A Nanobody Against an HNH Domain-Containing Protein

The target, an HNH domain-containing protein from the Terrabacteria group (possibly one domain of it): MGKAKKQIGTCALCLRENVETTVHHLIPKEMGGALLETANLCIPCHKQVHALYTNEELALRLHTVPLLEDDPQIKKYLVWIKKQPSSKLLKVKKSKERKKKR

The starting nanobody: QVQLVESGGGLVQAGDSLRLSCAASGRTVSFSYMGWFRQAPGKERERVASINVNTGSADYADSVKGRFTISRDNAKRTLYLQMNTLKPEDTAVYYCAALSKGRKGYWGQGTQVTVSS

The predicted pose of the binder on its target:
Amino acid sequence: MGKAKKQIGTCALCLRENVETTVHHLIPKEMGGALLETANLCIPCHKQVHALYTNEELALRLHTVPLLEDDPQIKKYLVWIKKQPSSKLLKVKKSKERKKKR
Amino acid sequence: QVQLVESGGGLVQAGDSLRLSCAASGRTVSFSYMGWFRQAPGKERERVASINVNTGSADYADSVKGRFTISRDNAKRTLYLQMNTLKPEDTAVYYCAALSKGRKGYWGQGTQVTVSS
């Protein structure tokens, strides 16, 4: 994954608002997508796409946002992430560590 | 063991056509998707076209839409790329790629296409 520009906006995949987004090349840079279509994805969605699928799979069959949205594994993940508050995920990690001291 | 082997590359003039072939040899593997990629000197590899082996649905990079056609002969298990109206910008090594139903990727060794102006 290349150097990402940090922005606050709406994730093109999960549609959560006011989240930090990074630029996702729909065809990965390693597969020649550097100058091609992009989507702004929140960090969790961006990581999940690459955790689920190889660069070959992304380039050959999952190279548009509609194709990603229609994928059964992405759909399952999207149901879960849409329920997550964007700011609380970071704070929940720190609160868990503090709870160890009660 | 599975090998993808490309053929049909060569030197042609701008405006000419070429047809690339990709044959699978060795152990039989069921592919779900296949495609063509290319890499020009000093550039990153790029997707040219892909095809869903089961449905025949094809997708193309914008730079080749209307000029290139991907197809597959299922009986021969051979993938084709028909390249019409070739331009110097199409000069590259062309690679065949495939995904198995087990989600393993396979690449050929490539065939050179050179389009002179």

The target site comprised helical residues L52, E56, E57, A59, L60, R61, Q73, E97 and R98, and loop residues I27, K29, M31, G32, Y53, H63 and S95. Numbering ran sequentially along each chain, without an antibody scheme, and all mutations were in the nanobody. Every structure and effect below came from computation, and none from experiment. The starting design, which the model could not place reliably on the target, served as the first lead.

Round 1. S50L in CDR2 and L99M in CDR3 reduced predicted binding. Both introduced flexible or branched hydrophobic side chains, but neither design had a dependable binding mode, so contacts could not explain the difference.

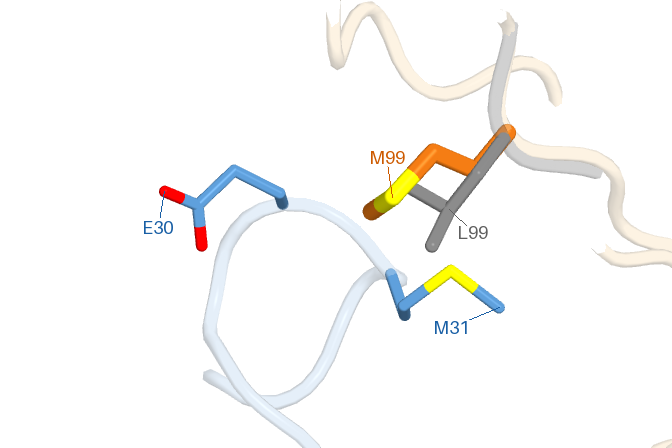
L99M near target E30 and M31, with the old binder overlaid on the new pose; in close-ups, old side chains are gray, new ones orange and target residues blue. The close-ups each come from a single predicted structure, whose polar contacts are dashed; only those that persist from model to model count as bonds in the text.

Round 2. With S50K and G105F, predicted affinity increased, and a defined complex emerged. K50 lay against target H63, while F105 in CDR3 met target E56 and L60. An aromatic ring can cover an exposed leucine as glycine cannot, a plausible benefit, although the mutations were not separated. This variant became the current lead.

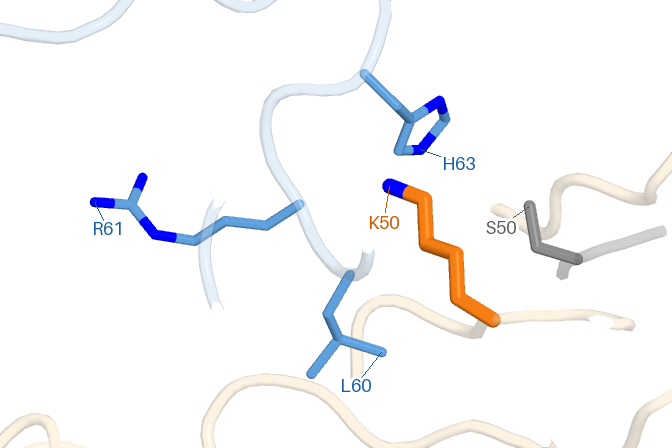
S50K beside target L60, R61 and H63.

Round 3. Y33S, K50I and R103Q were computed to be strongly unfavorable, leaving no reliable pose. Y33 in CDR1 had contacted target L60 and R61, and K50 target H63. R103 in CDR3 had hydrogen-bonded to the target's L52 backbone, touched Y53 and formed a salt bridge with E57, despite the like-charged R61 nearby. Neutral glutamine could not form that bridge, which may have contributed.

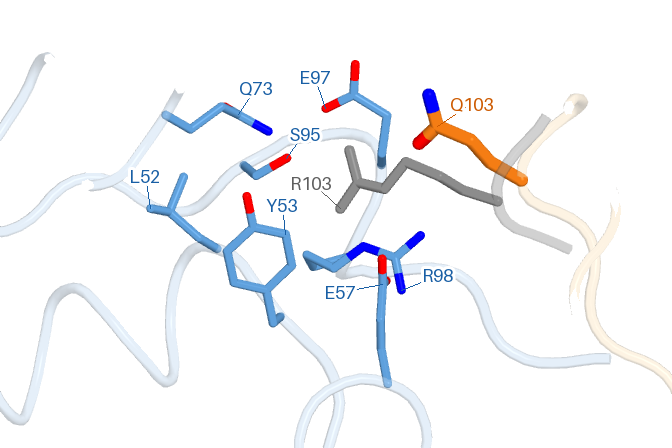
R103Q overlaid on the earlier pose, near target L52, Y53 and E57.

Round 4. K50S with F105D greatly decreased predicted affinity. Both residues introduced in round 2 were gone, and so was the defined complex. Aspartate would put a negative charge beside target E56 and offer little hydrophobic surface to L60, making it a reasonable suspect.

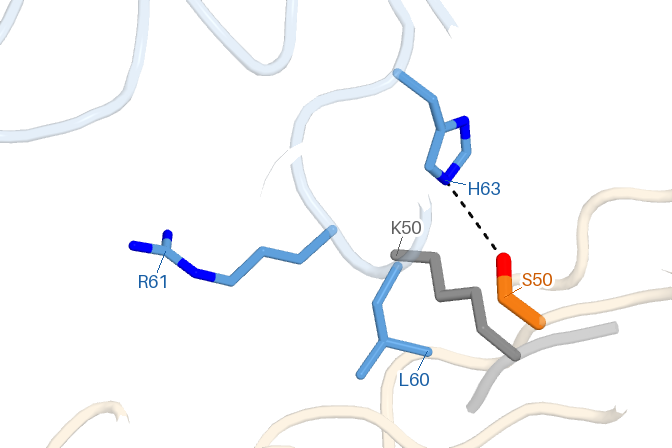
K50S near target L60, R61 and H63.

Round 5. R103G, K104V and F105D made the nanobody far less likely to bind, by the model, and its position became uncertain. K104 had made no consistent target contact, but its two neighbors had. Exchanging two positive charges and a ring for neutral and acidic residues probably suited target E56 and E57 poorly.

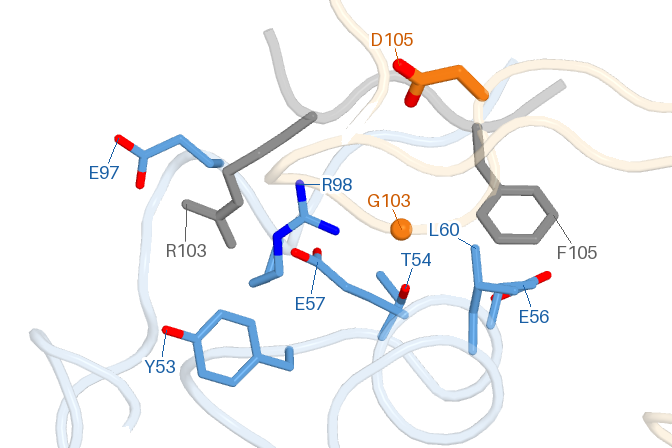
R103G and F105D overlaid on the earlier pose, near target E56, E57 and L60.

Round 6. K50S, R103F and F105D were predicted to be severely damaging, with no trustworthy complex. Phenylalanine at 103 might have lain against target Y53, but its side chain could supply neither arginine's hydrogen bond nor its charge. The other two mutations had already fared badly together, so its own cost was unclear.

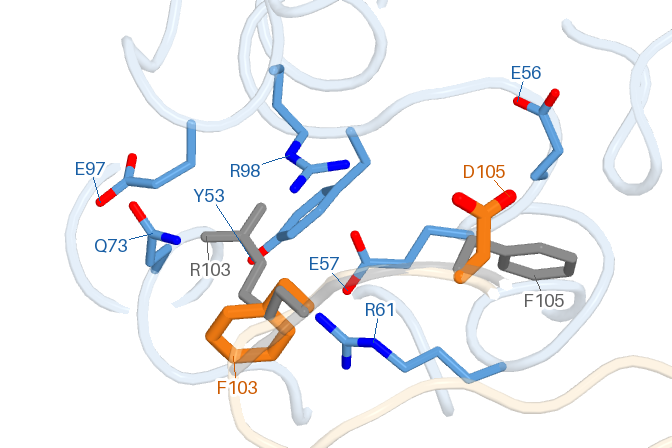
R103F and F105D overlaid on the earlier pose, near target Y53, E56 and E57.

Round 7. S30I and M34G, both in CDR1, improved predicted binding. Position 30 had no stable target contact before or after, and position 34 only grazed target L60 in both designs. Elsewhere, R103 gained contact with target E97, while nanobody E44 left target E30, separating two acids. The benefit may therefore have been indirect. Both mutations entered the current lead.

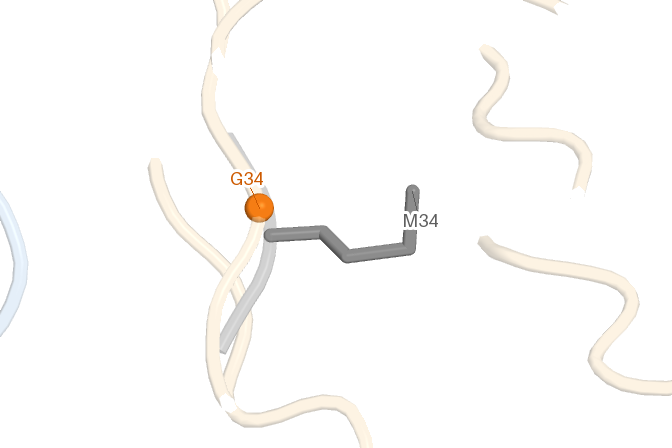
M34G, with no target residue close enough to be drawn.

Round 8. After G34R and D59Y, predicted affinity fell steeply and the pose was no longer dependable. G34 had skimmed target L60, and D59 in CDR2 had rested against target H63. Tyrosine may have crowded the histidine, or the charged arginine may have disturbed the nanobody's fold.

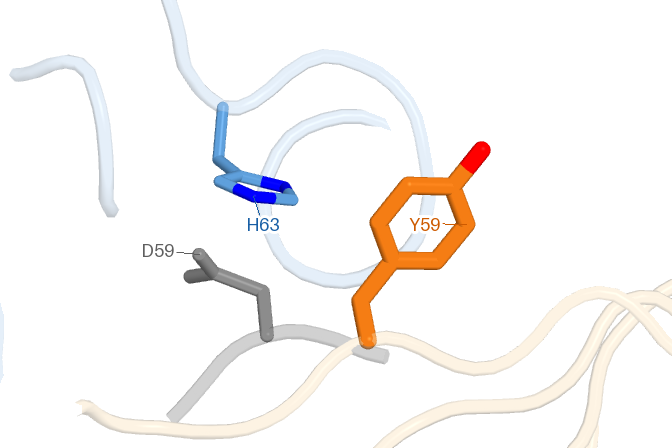
D59Y beside target H63.

Round 9. L99H and R103Y sharply reduced predicted binding, and no clear pose survived. L99 had contacted target E57 and R61, while R103 by now formed salt bridges with both target E57 and E97. Uncharged tyrosine could replace neither bridge, and histidine made position 99 more polar.

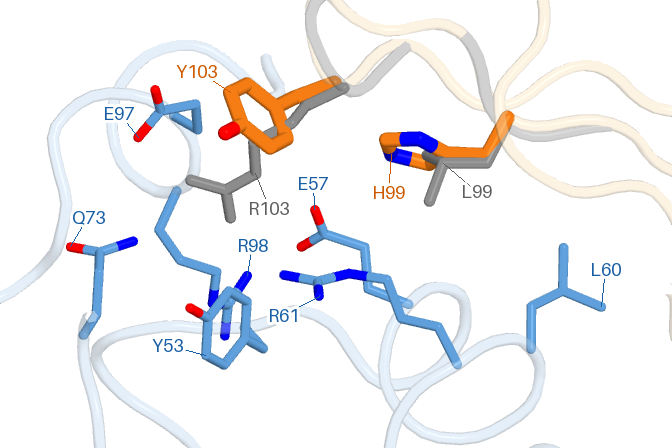
R103Y and L99H overlaid on the earlier pose, near target Y53, E57, R61 and E97.

Round 10. Y33R, G35I and R103G were computed to be highly unfavorable, and the model could not settle on a complex. Glycine removed the side chain that bridged target E57 and E97. Arginine at 33 risked repulsion from target R61, and isoleucine added bulk where G35 had just brushed target L60.

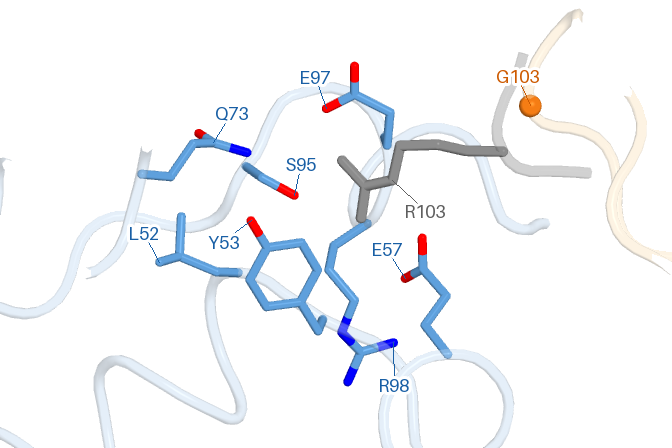
R103G overlaid on the earlier pose, near target L52, Y53, E57 and E97.

Round 11. Y33S, K50S and D59T were predicted to be advantageous. S33 preserved contact with target L60 and R61. Whereas K50 had leaned on target L60 and H63, S50 touched L60 and hydrogen-bonded to its backbone. T59 kept contact with H63 and added a hydrogen bond to it. In the framework, R47 traded hydrogen bonds to target H63 and the A59 backbone for contact with I27, and W107 gained one to target E56.

Small hydroxyl side chains apparently suited this close approach. Both serines had appeared in unfavorable combinations, showing how a group's outcome can mislead about its members. All three mutations were carried into the current lead.

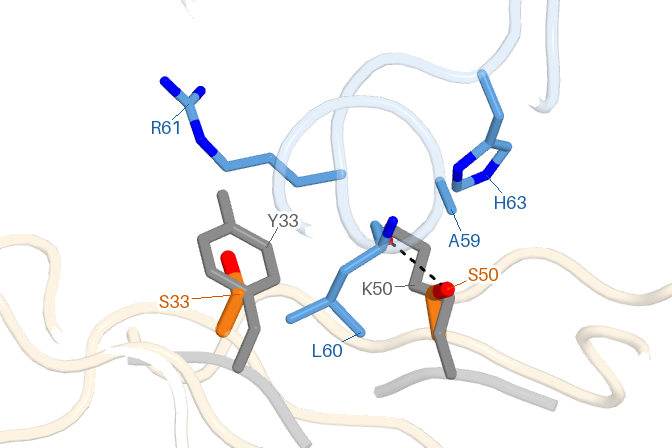
K50S and Y33S near target A59, L60, R61 and H63.

Round 12. T59H, L99M and R103K caused a large decrease in predicted affinity, without a reliable pose. T59 had hydrogen-bonded to target H63, and L99 had touched target E57. Lysine retained the charge at 103 but lacked the broad guanidinium group with which arginine could link target L52, E57, S95 and E97. Charge alone may have been insufficient, although the other mutations confounded that reading.

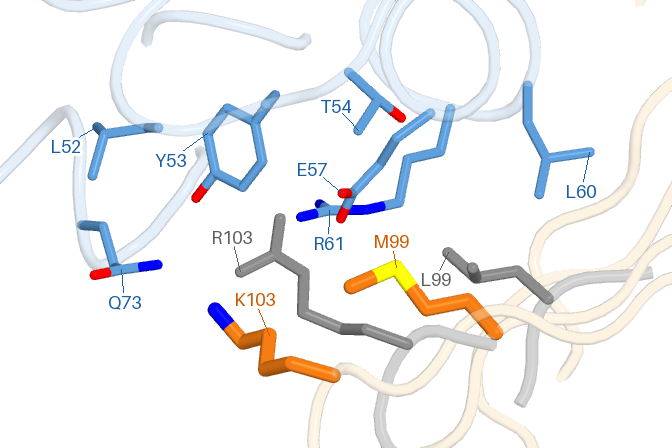
R103K and L99M near target L52, Y53, E57 and R61.

Round 13. With S33I and S50W, binding became much less likely, by the model, and the placement was uncertain. Both serines had sat against target L60. The larger hydrophobic replacements may have obstructed that fit, and tryptophan lacked the hydroxyl suited to bonding with L60's backbone.

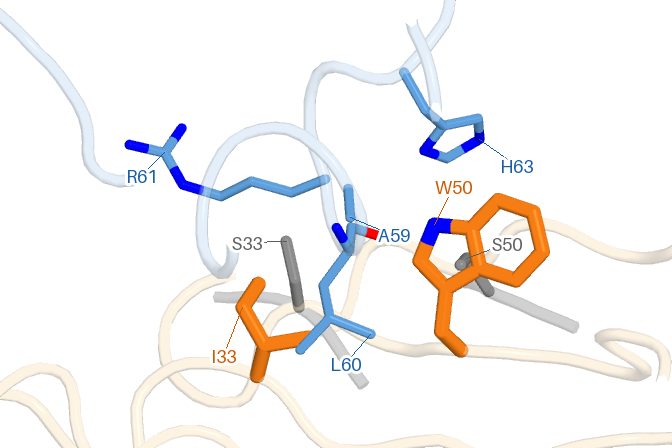
S50W and S33I near target A59, L60, R61 and H63.

Round 14. S33F and S50Q greatly reduced predicted binding, although a defined complex persisted. F33 still met target L60 and R61. Q50 touched target L60 and H63 but lost the backbone hydrogen bond, and R103 lost its hydrogen bond to target S95 and its close fit against E97. The added bulk may have shifted the whole nanobody.

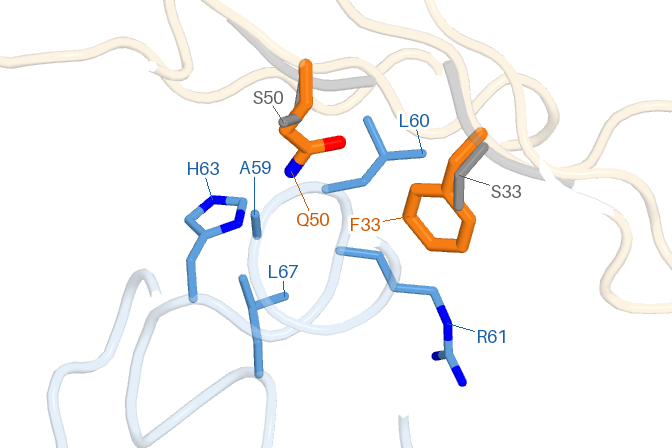
S50Q and S33F near target A59, L60, R61 and H63.

Round 15. G34D and R103Y were predicted to be very damaging and left the pose unresolved. Tyrosine again removed the charge that paired with target E57 and E97. G34 had been only marginally in contact with target L60, so any harm from aspartate might have arisen within the nanobody.

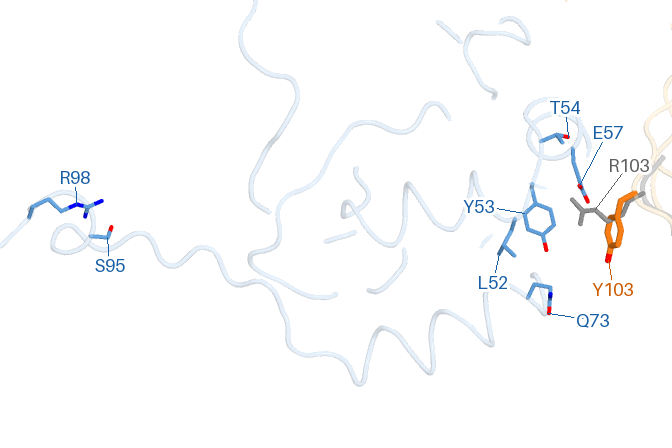
R103Y near target L52, Y53, E57 and S95.

Round 16. Predicted affinity dropped markedly with S50A and F105T. A50 lost the backbone hydrogen bond and only grazed target A59 and L60, while T105 kept target E56 but no longer reached L60. R103 loosened from target S95 and E97, and W107 lost its hydrogen bond to target E56. R47 bonded to the target's A59 backbone and L99 met target R61, but these gains apparently did not offset the weaker hold on L60.

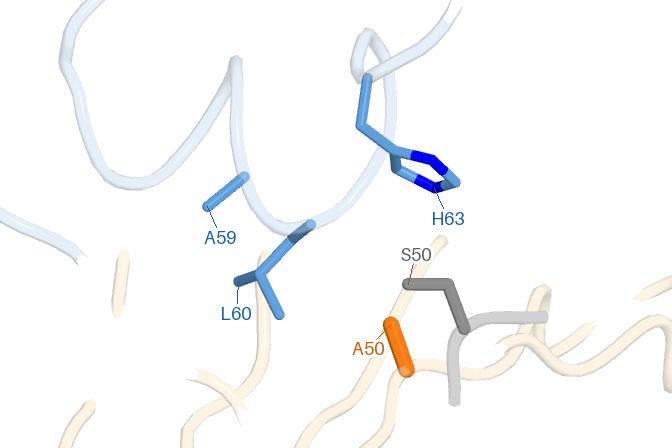
S50A near target A59, L60 and H63.

Round 17. G34D with F105K was computed to be strongly unfavorable, yielding no credible pose. Lysine could in principle pair with target E56, but it lacked the flat hydrophobic face that F105 had presented to L60. Aspartate again put a charge at position 34, clouding attribution.

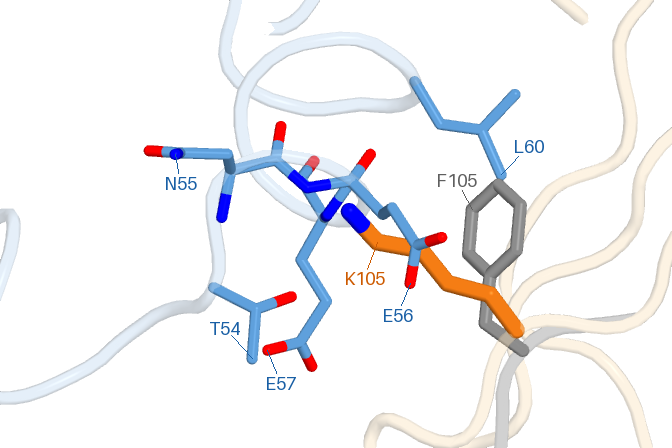
F105K overlaid on the earlier pose, near target E56, E57 and L60.

Round 18. G34N and F105G left predicted binding far weaker and the complex ill defined. Glycine removed the ring that had met target E56 and L60, a likely cost. Asparagine added a polar group at position 34, which had only lightly contacted L60.

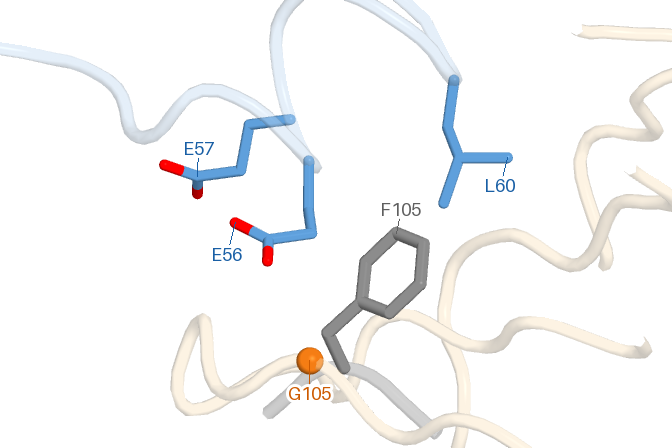
F105G near target E56, E57 and L60.

The best design overall came from round 11: QVQLVESGGGLVQAGDSLRLSCAASGRTVIFSSGGWFRQAPGKERERVASINVNTGSATYADSVKGRFTISRDNAKRTLYLQMNTLKPEDTAVYYCAALSKGRKFYWGQGTQVTVSS

It differed from the start by S30I, Y33S, M34G, D59T and G105F, with position 50 back at serine. Its predicted binding was greatly improved, though the modelled interface was only moderately certain.

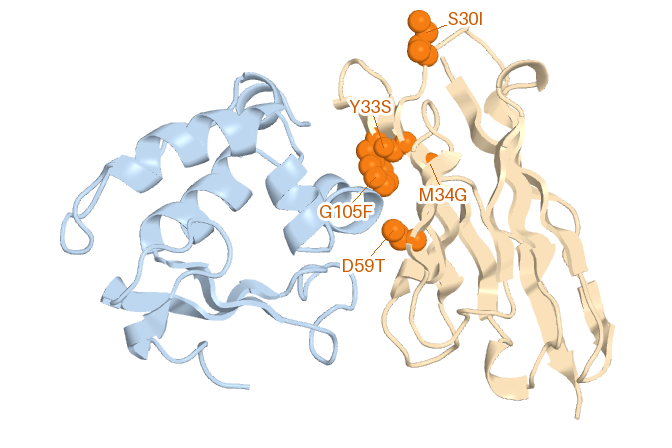
The final complex, with the target pale blue, the binder pale orange and side chains differing from the start as orange spheres.

The predictions favored a binder that surrounded target L60, using an aromatic ring at 105, framework F37, and serines at 33 and 50, the latter bonding to L60's backbone. They also favored threonine at 59 to hydrogen-bond with target H63, and arginine at 103 to engage target L52, Y53, S95 and the acidic E57 and E97. L99 supported the contact with target E57, framework R47 met target I27 and H63, and W107 met target M31 and E56.

Every variant that replaced R103 or F105 was predicted to bind much worse, as were those with charged or polar residues at 34, or with bulky residues at 33 and 50 once both serines were in place. Since mutations always came in groups, these preferences remained inferences. The pattern the model favored was hydrophobic cover for target L60, small hydroxyl groups nearby, and an arginine between the two target glutamates.